# Mutational analysis of a nanobody designed against Leptospira FlgN

The target was the FlgN protein of Leptospira: MKQEEWLGQLTKLFQDEIGLYTDVLELETQKSIAVVQADGKSLEAITKKTYELLVMAAEIERVRMKSIEDVYRSKNFAFPETGTITLSDFLNRLDRDSNFKLKEYGSSLKSVLHRLKEKLNPMKN

The starting nanobody, numbered sequentially along its chain, was: QVQLAESGGGLVQPGGSLRLSCSASGGSGDLLIMGWYRQAPGKQRELVASIYMDGSPNTNYADSVKGRFTISRDNVEKRVYLEMNNLKPEDTAVYYCNAIVGRSRYWGQGTQVTVSS

This is the structural model for those sequences.
């Protein structure tokens, strides 16, 4: 198994997921403006699109998690007994070059999710 | 705009098999995911199976169909297939092809699958 194939796939998945959440953050900024302006039409449209993007992001996250599981199997990493592989645990098990390539995406995803949690009270899938 | 063309539904006896096909055409943006959802009368639309289109295949299945259904793809033709084996009456539903392209989700018109004696 070539390292670049799974690494390339995960890179695309991270980029897709981060892109979707970044678009949600932009919509949340537009929502705040619509609330201040009492623009109910814009608020309704923005809310609907936000939900759609969040559902898509959850689907991409599921694919990313399965791809990480596949890497665990191919490299014979022990699965955690909790059943959930954390992003930090995954990155820490990688060789130096793979870790270096993916850690920036991991940090970006964590950052965008943190910013989103601060803007959204509840977030559901 | 993306158009989804479905085929392969029908009436089948319990334990039988069907193969659904769906192709995507048109639109702009990356084709990310294709798959099927289903909706039985009085129930909510639920995921059946999906497959990642923008890289190596990676599949997701509803628990109720694991081991019986298999999703596969042809990335060149932008097409997916659902092989449905060992069909049960509870699999009766309208099956909708689904695709995520760019930042939008698209749906097919639906095809009826009926599993009955």
């Amino acid at each position: 198994m070539k390292q670049e194939e799974w690494l390339g796939q995960l890179t695309k998945l991270f980029q897709d997921e981060i892109g979707l959440y970044t678009d949600v953050l932009e919509l949340e900024t537009q929502k705040s403006i619509a609330v201040v302006q009492a623009d109910g039409k814009s608020l309704e449209a923005i809310t609907k699109k936000t939900y759609e993007l969040l559902v898509m992001a959850a689907e991409i996250e599921r694919v990313r998690m399965k791809s990480i599981e596949d890497v665990y199997r191919s490299k014979n990493f022990a699965f955690p007994e909790t059943g959930t592989i954390t992003l930090s645990d995954f990155l820490n098990r990688l060789d130096r070059d793979s870790n270096f390539k993916l850690k920036e995406y991991g940090s970006s995803l964590k950052s965008v999710l943190h910013r989103l949690k601060e803007k959204l009270n509840p977030m559901k899938n | 705009q993306v158009q989804l063309a479905e085929s392969g539904g029908g009436l089948v006896q319990p334990g039988g098999s069907l193969r659904l096909s769906c192709s995507a055409s048109g639109g702009s943006g990356d084709l990310l995911i294709m798959g099927w959802y289903r909706q039985a009368p009085g129930k909510q639309r639920e995921l059946v199976a999906s497959i990642y289109m923008d890289g190596s295949p990676n599949t997701n299945y509803a628990d109720s169909v694991k081991g019986r259904f298999t999703i596969s793809r042809d990335n060149v033709e932008k097409r997916v297939y659902l092989e449905m084996n060992n069909l049960k009456p509870e699999d009766t539903a309208v099956y909708y092809c689904n695709a995520i392209v760019g930042r939008s989700r698209y749906w097919g018109q639906g095809t009826q699958v009926t599993v009955s004696s």

All structures and binding effects described here were predicted computationally rather than measured.

## 1. N58Y+G102S+S104T

In the starting binder, Asn58 of CDR2 lay against target Val63 and hydrogen-bonded to Ser67. In CDR3, Gly102 had no persistent contact and Ser104 only grazed target Lys49 and Met56. Given N58Y+G102S+S104T, the variant was expected to surpass the starting design in binding, and it became the current lead.

The binder shifted, bringing Tyr58 against target Gly8, Gln9 and Lys12, with a hydrogen bond to the Gly8 backbone. Thr104 hydrogen-bonded to target Lys49, Ser102 remained unengaged, and binder Asp63 gained a salt bridge to target Lys66. The added contacts plausibly helped, but no single mutation could be credited.

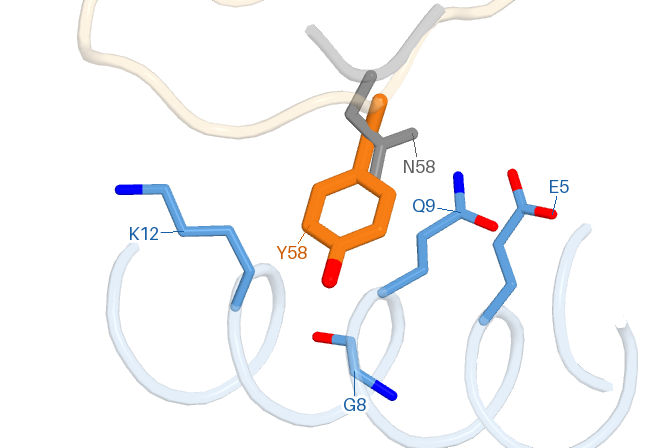
N58Y beside target Glu5, Gly8, Gln9 and Lys12, with the old side chain gray, the new one orange and target residues blue. Here and below, any dashes link polar atoms that lie close in one sampled model; the description keeps to bonds found in a majority of the models.

## 2. Y58T+T59L+I100D

This trial replaced the binder's new Tyr58, its neighbor Thr59, which brushed target Gln9, and Ile100 of CDR3, which rested on target Met56. Modeling suggested that the combination greatly loosened binding relative to the current lead.

No reliable binding arrangement emerged. Removing the aromatic ring and placing a carboxylate against methionine were both possible causes, which this trial could not separate.

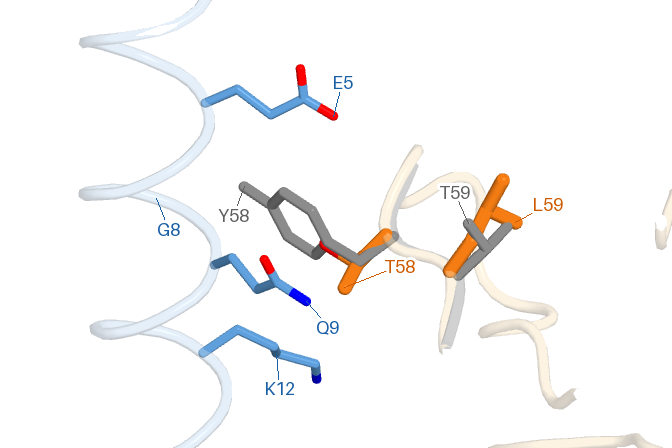
Y58T+T59L near target Glu5, Gly8, Gln9 and Lys12.

## 3. S56K+R103S+T104L

Binder Ser56 in CDR2 scarcely reached target Lys12, and Thr104 hydrogen-bonded to Lys49. Arg103 in CDR3 lay along target Leu20 and Leu53, formed a salt bridge with Asp23 and made a backbone hydrogen bond with Lys49. Under these three mutations, predicted affinity fell far below that of the current lead.

The complex could not be modeled with confidence. Serine has neither arginine's reach nor its charge, making R103S a likely, though not isolated, contributor.

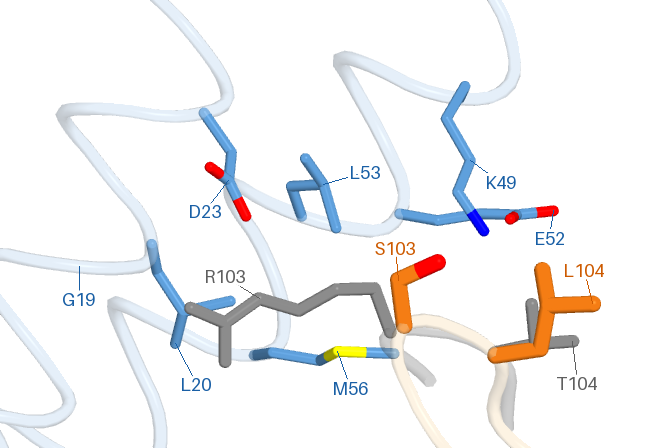
R103S+T104L near target Leu20, Asp23, Lys49, Leu53 and Met56.

## 4. Y52R+S56K+T59P

All three mutations lay in CDR2. Binder Tyr52 contacted target Lys12 and hydrogen-bonded to Asp16, while Ser56 and Thr59 were peripheral. The variant retained roughly the predicted affinity of the current lead and was not carried forward.

The binder settled differently: Arg52 met target Val63 and hydrogen-bonded to Ser67, Lys56 formed a salt bridge with Asp70, and Pro59 made no lasting contact. Binder Tyr58 left target Gly8 and Gln9 for Val63. These gains and losses apparently balanced.

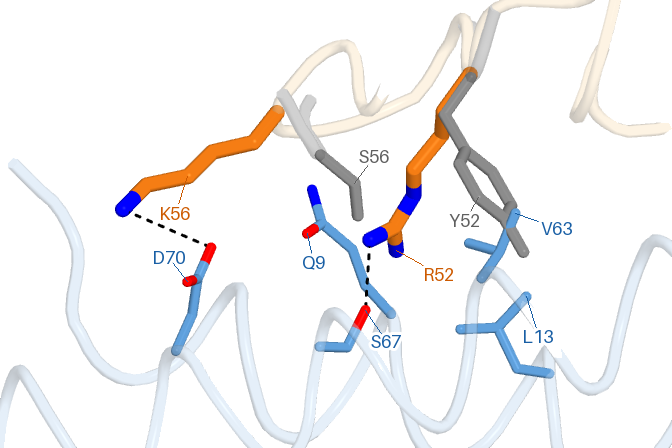
Y52R+S56K with target Gln9, Leu13, Val63, Ser67 and Asp70.

## 5. R103L

Binder Arg103, which spanned target Leu20 and Leu53 and paired with Asp23, was changed alone. With the current lead as the baseline, R103L sharply lowered predicted affinity.

The variant had no dependable placement on the target. Although leucine suits nonpolar neighbors, it cannot form a salt bridge, so the site probably required arginine's combination of a long aliphatic stem and a charged tip.

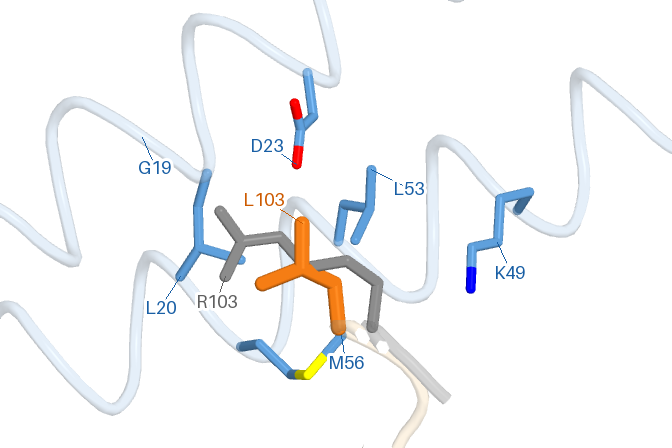
R103L near target Gly19, Leu20, Asp23, Lys49, Leu53 and Met56.

## 6. I100L

Binder Ile100, in contact with target Met56, was exchanged for its isomer. Applied to the current lead, I100L was predicted to disfavor binding strongly.

Again, no trustworthy complex was obtained. Because size and hydrophobicity were preserved, shape may have mattered: isoleucine branches closer to the backbone and could have supported CDR3 or fitted the methionine better. The contact alone did not explain so large an effect.

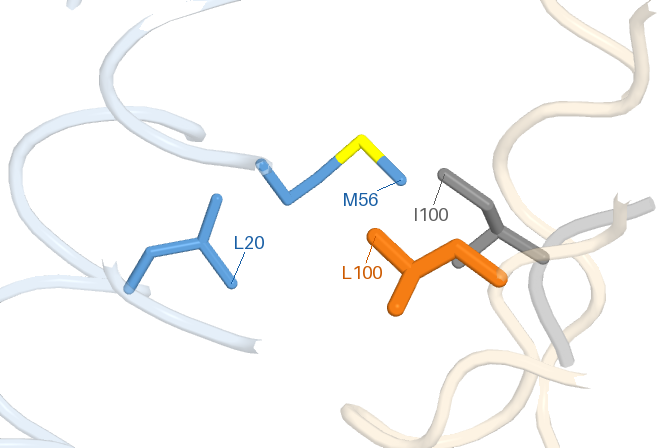
I100L near target Leu20 and Met56.

## 7. D54Y

Asp54 in the binder's CDR2 formed a salt bridge with target Lys12. Given D54Y, the variant was expected to bind more tightly than the current lead, and it took over that role.

Tyr54 lay against target Lys12 and made a backbone hydrogen bond with Gln9. The binder shifted, so that Asp30 of CDR1 now supplied the salt bridge to Lys12 and Leu32 met target Asp16. Binder Tyr58 lost its bond to Gly8 and came to lie across target Gln9, Val63, Lys66, Ser67 and Asp70. The gain probably arose because a ring could cover the lysine's aliphatic stem while another acidic residue satisfied its charge.

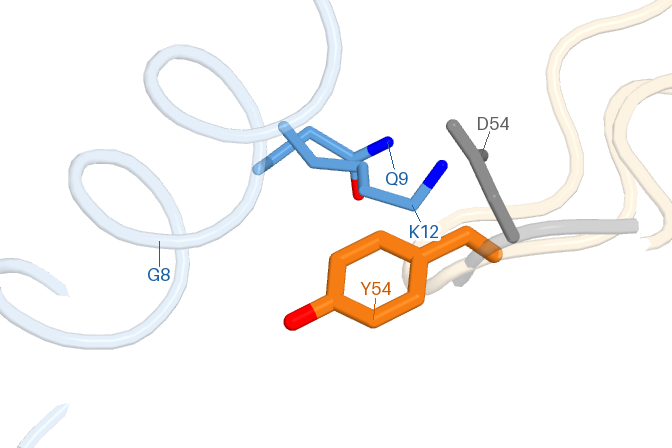
D54Y with target Gly8, Gln9 and Lys12.

## 8. Y58W

Binder Tyr58 now covered the target surface around Val63, reached Gln9 and hydrogen-bonded to Asp70. The modeled complex suggested that Y58W loosened binding relative to the current lead.

Trp58 kept most of these contacts, including the Asp70 bond, but no longer touched Gln9. Hydrogen bonds from binder Tyr52 to target Asp16 and from Tyr54 to Gln9 also disappeared. The larger ring may have fitted CDR2 less well, although the contacts did not establish a cause.

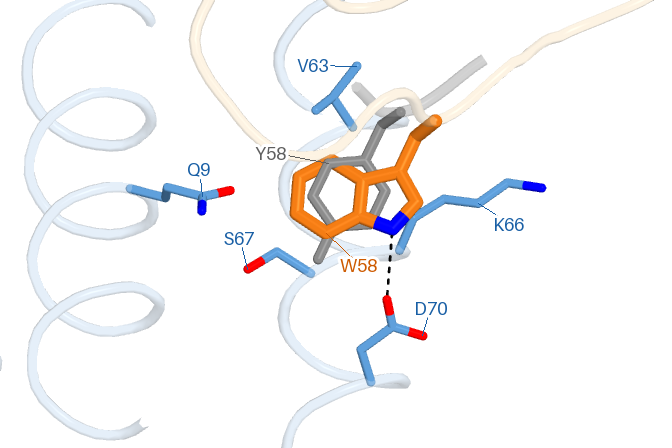
Y58W with target Gln9, Val63, Lys66, Ser67 and Asp70.

## 9. Y58E

The same binder tyrosine, hydrogen-bonded to target Asp70, was replaced by an acidic residue. Under Y58E, predicted affinity held approximately steady, and the current lead was kept.

Glu58 still touched target Val63 and Lys66 but sat near the like charge of Asp70. The nearby lysine may have offset that repulsion. This variant lost the same Tyr52 and Tyr54 hydrogen bonds as Y58W, so their loss alone could not explain the tryptophan result.

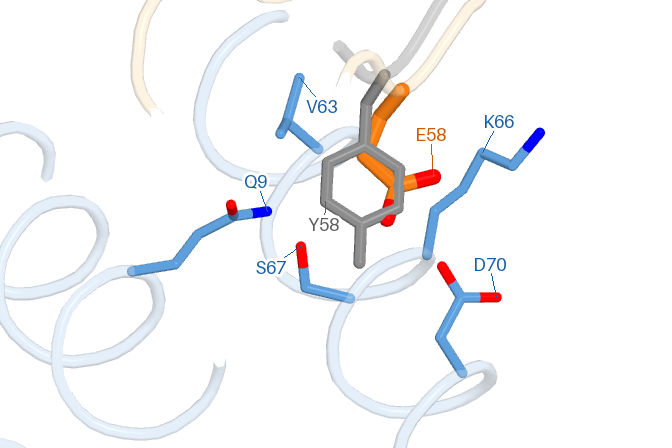
Y58E with target Gln9, Val63, Lys66, Ser67 and Asp70.

## 10. D30Y

Binder Asp30 in CDR1 formed a salt bridge with target Lys12 while lying close to the similarly charged Asp16. For D30Y, predicted affinity was greatly diminished versus the current lead.

Tyr30 rested on Lys12 but could not pair with its charge. The salt bridge evidently outweighed any repulsion from Asp16. The same substitution had been favorable at binder position 54, probably because Asp30 was then available to take over the pairing.

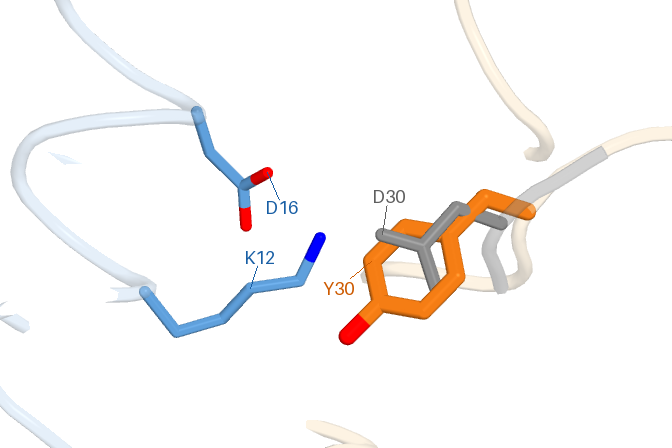
D30Y with target Lys12 and Asp16.

## 11. Y58H

Binder Tyr58, stretching from target Gln9 to Asp70, was exchanged for a smaller aromatic residue. Y58H kept predicted affinity near the baseline of the current lead, which remained in place.

His58 preserved the contacts with target Val63, Lys66, Ser67 and Asp70 and hydrogen-bonded to Gln9 instead of Asp70. Together with Y58E, this suggested that the position accepted several polar side chains and did not depend on the Asp70 bond.

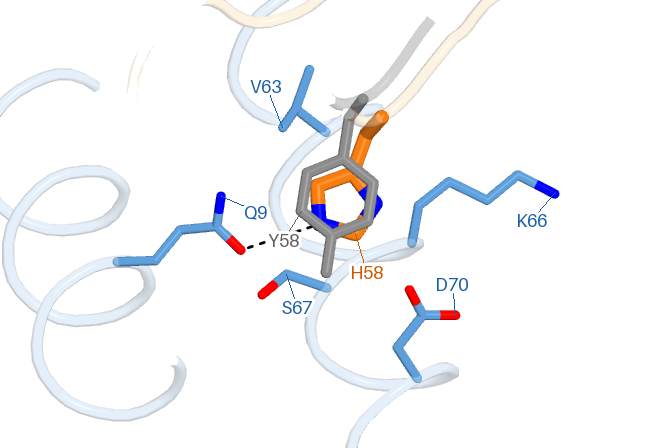
Y58H with target Gln9, Val63, Lys66, Ser67 and Asp70.

## 12. S102E

Ser102 in the binder's CDR3 made only glancing contact with target Leu20. Applied to the current lead, S102E was predicted to be essentially binding-neutral and was not adopted.

Glu102 was equally remote from the target, which presumably left its added length and charge with little to act on.

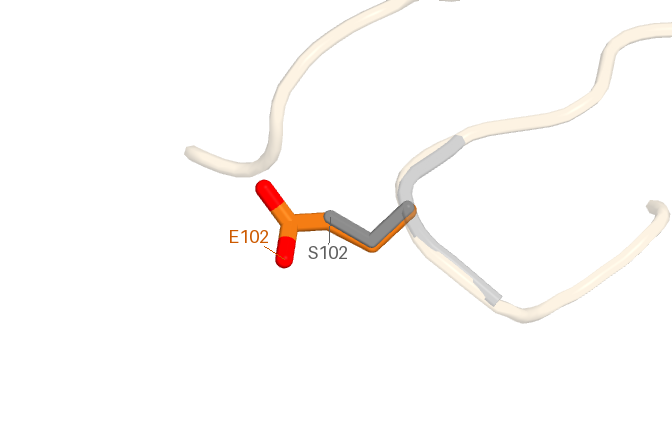
S102E, with no target residue close enough to be drawn.

## 13. R105F

Binder Arg105 in CDR3 formed a salt bridge with target Glu59. Given R105F, the variant was expected roughly to equal the current lead in binding, and it did not displace it.

Phe105 lay against target Glu52, Val55 and Met56, while binder Ser50 gained a hydrogen bond to Glu59. The salt bridge thus appeared dispensable, perhaps because the glutamate found another partner.

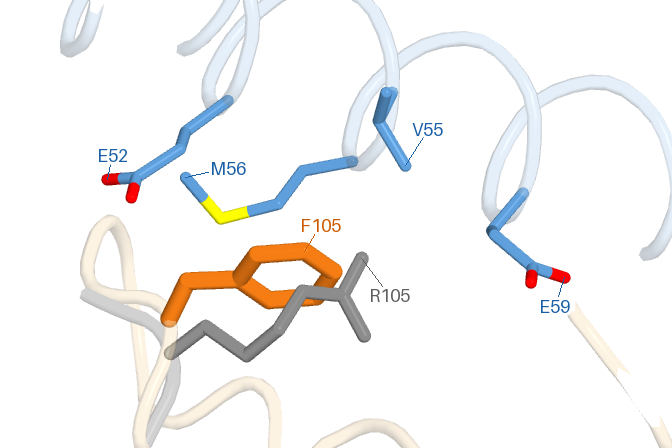
R105F with target Glu52, Val55, Met56 and Glu59.

## 14. T104Y

In the current lead, binder Thr104 only skirted target Lys49 and Met56. The modeled complex suggested that T104Y did not appreciably change binding, so threonine was kept.

Tyr104 made fuller contact with target Lys49. This probably lay at the margin of the interface, where a ring could be accommodated without contributing much.

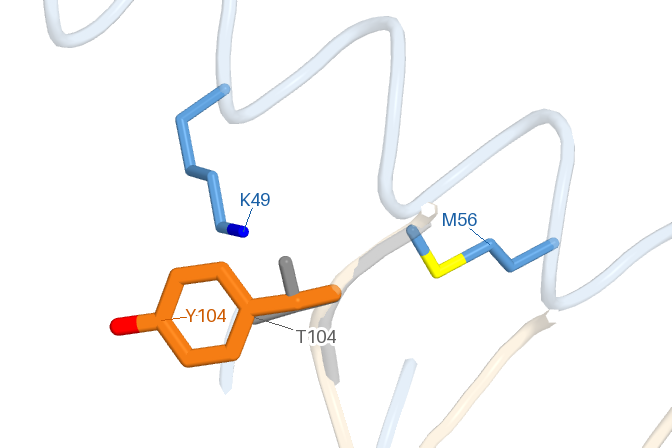
T104Y with target Lys49 and Met56.

## 15. R105A

Binder Arg105, the partner of target Glu59, was shortened to alanine. Under R105A, predicted affinity stayed about level with the current lead, which was retained.

Ala105 touched target Met56, and binder Ser50 again hydrogen-bonded to Glu59. Since alanine served about as well as phenylalanine or arginine, neither bulk nor charge seemed necessary here.

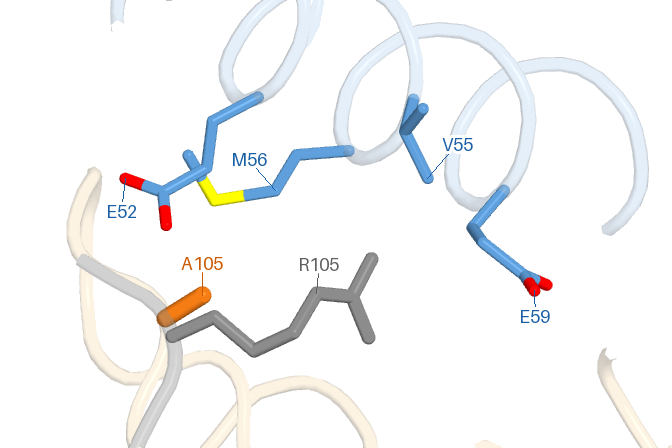
R105A with target Glu52, Val55, Met56 and Glu59.

## 16. I33Y+Y58L+R103Y

Binder Ile33 in CDR1 contacted target Ile60, and Tyr58 covered the surface around Val63. Arg103 ran past target Gly19, Leu20 and Leu53 and paired with Asp23. For the triple mutant, predicted affinity was diminished versus the current lead.

Tyr33 contacted target Glu59, Ile60 and Val63 and hydrogen-bonded to the Glu59 backbone. Leu58 kept target Gln9, Val63 and Ser67 but lost Lys66 and Asp70. Tyr103 lay on Gly19 and Leu20 and hydrogen-bonded to Asp16. These new interactions may have only partly compensated for the missing Asp23 salt bridge, although the individual effects were unresolved.

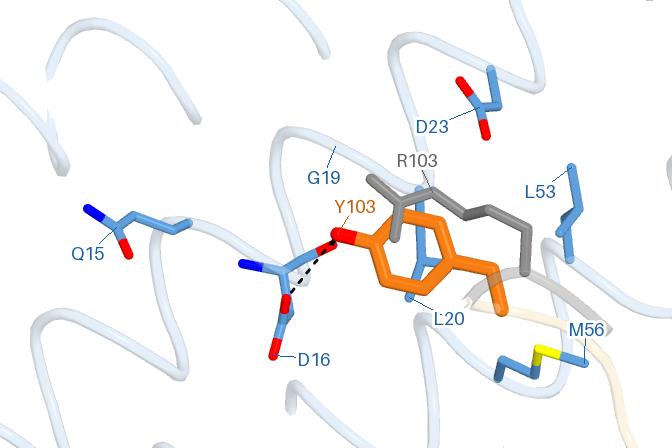
R103Y with target Asp16, Gly19, Leu20, Asp23 and Leu53.

## 17. R103L

Leucine was again substituted for binder Arg103, the partner of target Asp23, this time in the background containing Tyr54. With the current lead as the baseline, R103L lowered predicted affinity by a large margin.

Leu103 retained contact only with target Leu20, losing Gly19, Asp23, Lys49 and Leu53. As in trial 5, hydrophobicity seemed unable to replace arginine's length and charge.

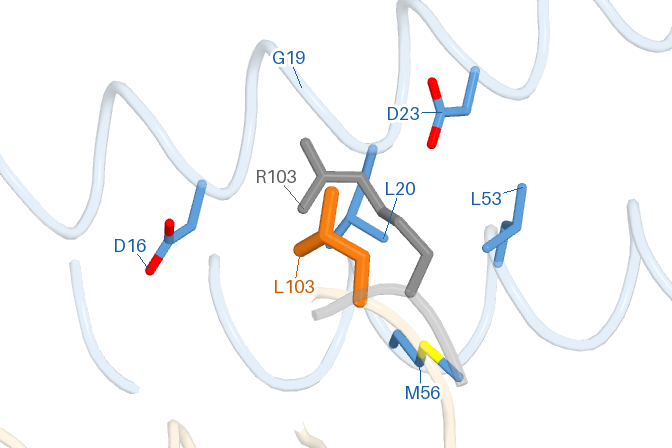
R103L with target Asp16, Gly19, Leu20, Asp23, Leu53 and Met56.

## 18. Y52M+Y54G+R103L

Binder Tyr52 contacted target Leu13 and Val63 and hydrogen-bonded to Asp16, Tyr54 covered Lys12, and Arg103 paired with Asp23. Applied to the current lead, the three mutations were predicted to disfavor binding heavily.

No credible bound arrangement was found. R103L alone had already produced a large predicted loss, so the cost of removing the CDR2 rings could not be judged.

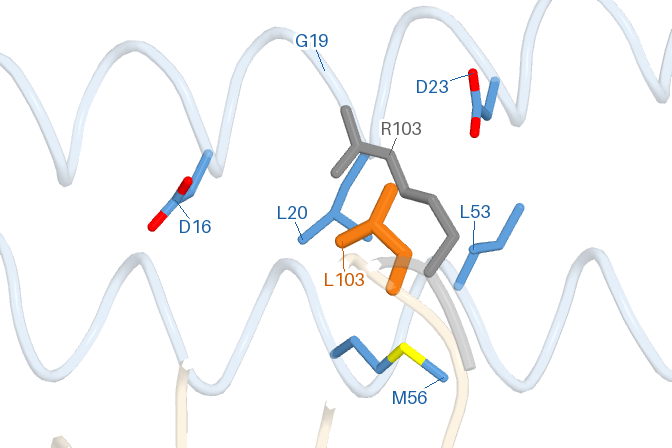
R103L near target Asp16, Gly19, Leu20, Asp23, Leu53 and Met56.

## What the predictions favor against FlgN

The best design came from trial 7 and carried D54Y+N58Y+G102S+S104T. It was predicted to bind far better than the starting nanobody, through a confidently modeled interface.

Its sequence was: QVQLAESGGGLVQPGGSLRLSCSASGGSGDLLIMGWYRQAPGKQRELVASIYMYGSPYTNYADSVKGRFTISRDNVEKRVYLEMNNLKPEDTAVYYCNAIVSRTRYWGQGTQVTVSS

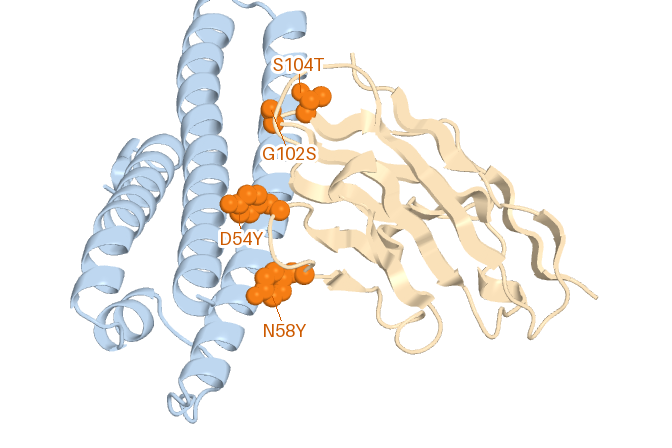
The final complex, with the target pale blue, the binder pale orange and side chains differing from the start shown as orange spheres.

On this helical surface, the predictions favored side chains that combined nonpolar contact with specific charge pairing. In CDR3, they called for arginine at binder position 103, lying along target Leu20 and Leu53 and pairing with Asp23, and for isoleucine at position 100 against target Met56. Target Lys12 was best served by an acidic residue at binder position 30 together with a tyrosine at position 54.

Binder position 58 accepted tyrosine, histidine or glutamate over target Val63 and Lys66. Binder Leu32 and Ile33 on target Ile60, and Tyr52 on Leu13 and Val63, completed the nonpolar contact, although none was tested alone. Binder positions 102, 104 and 105 tolerated the single substitutions tried without predicted gain.

The predictions argued against replacing binder Arg103 or Asp30 with an uncharged residue, enlarging position 58 to tryptophan, or treating leucine as interchangeable with Ile100.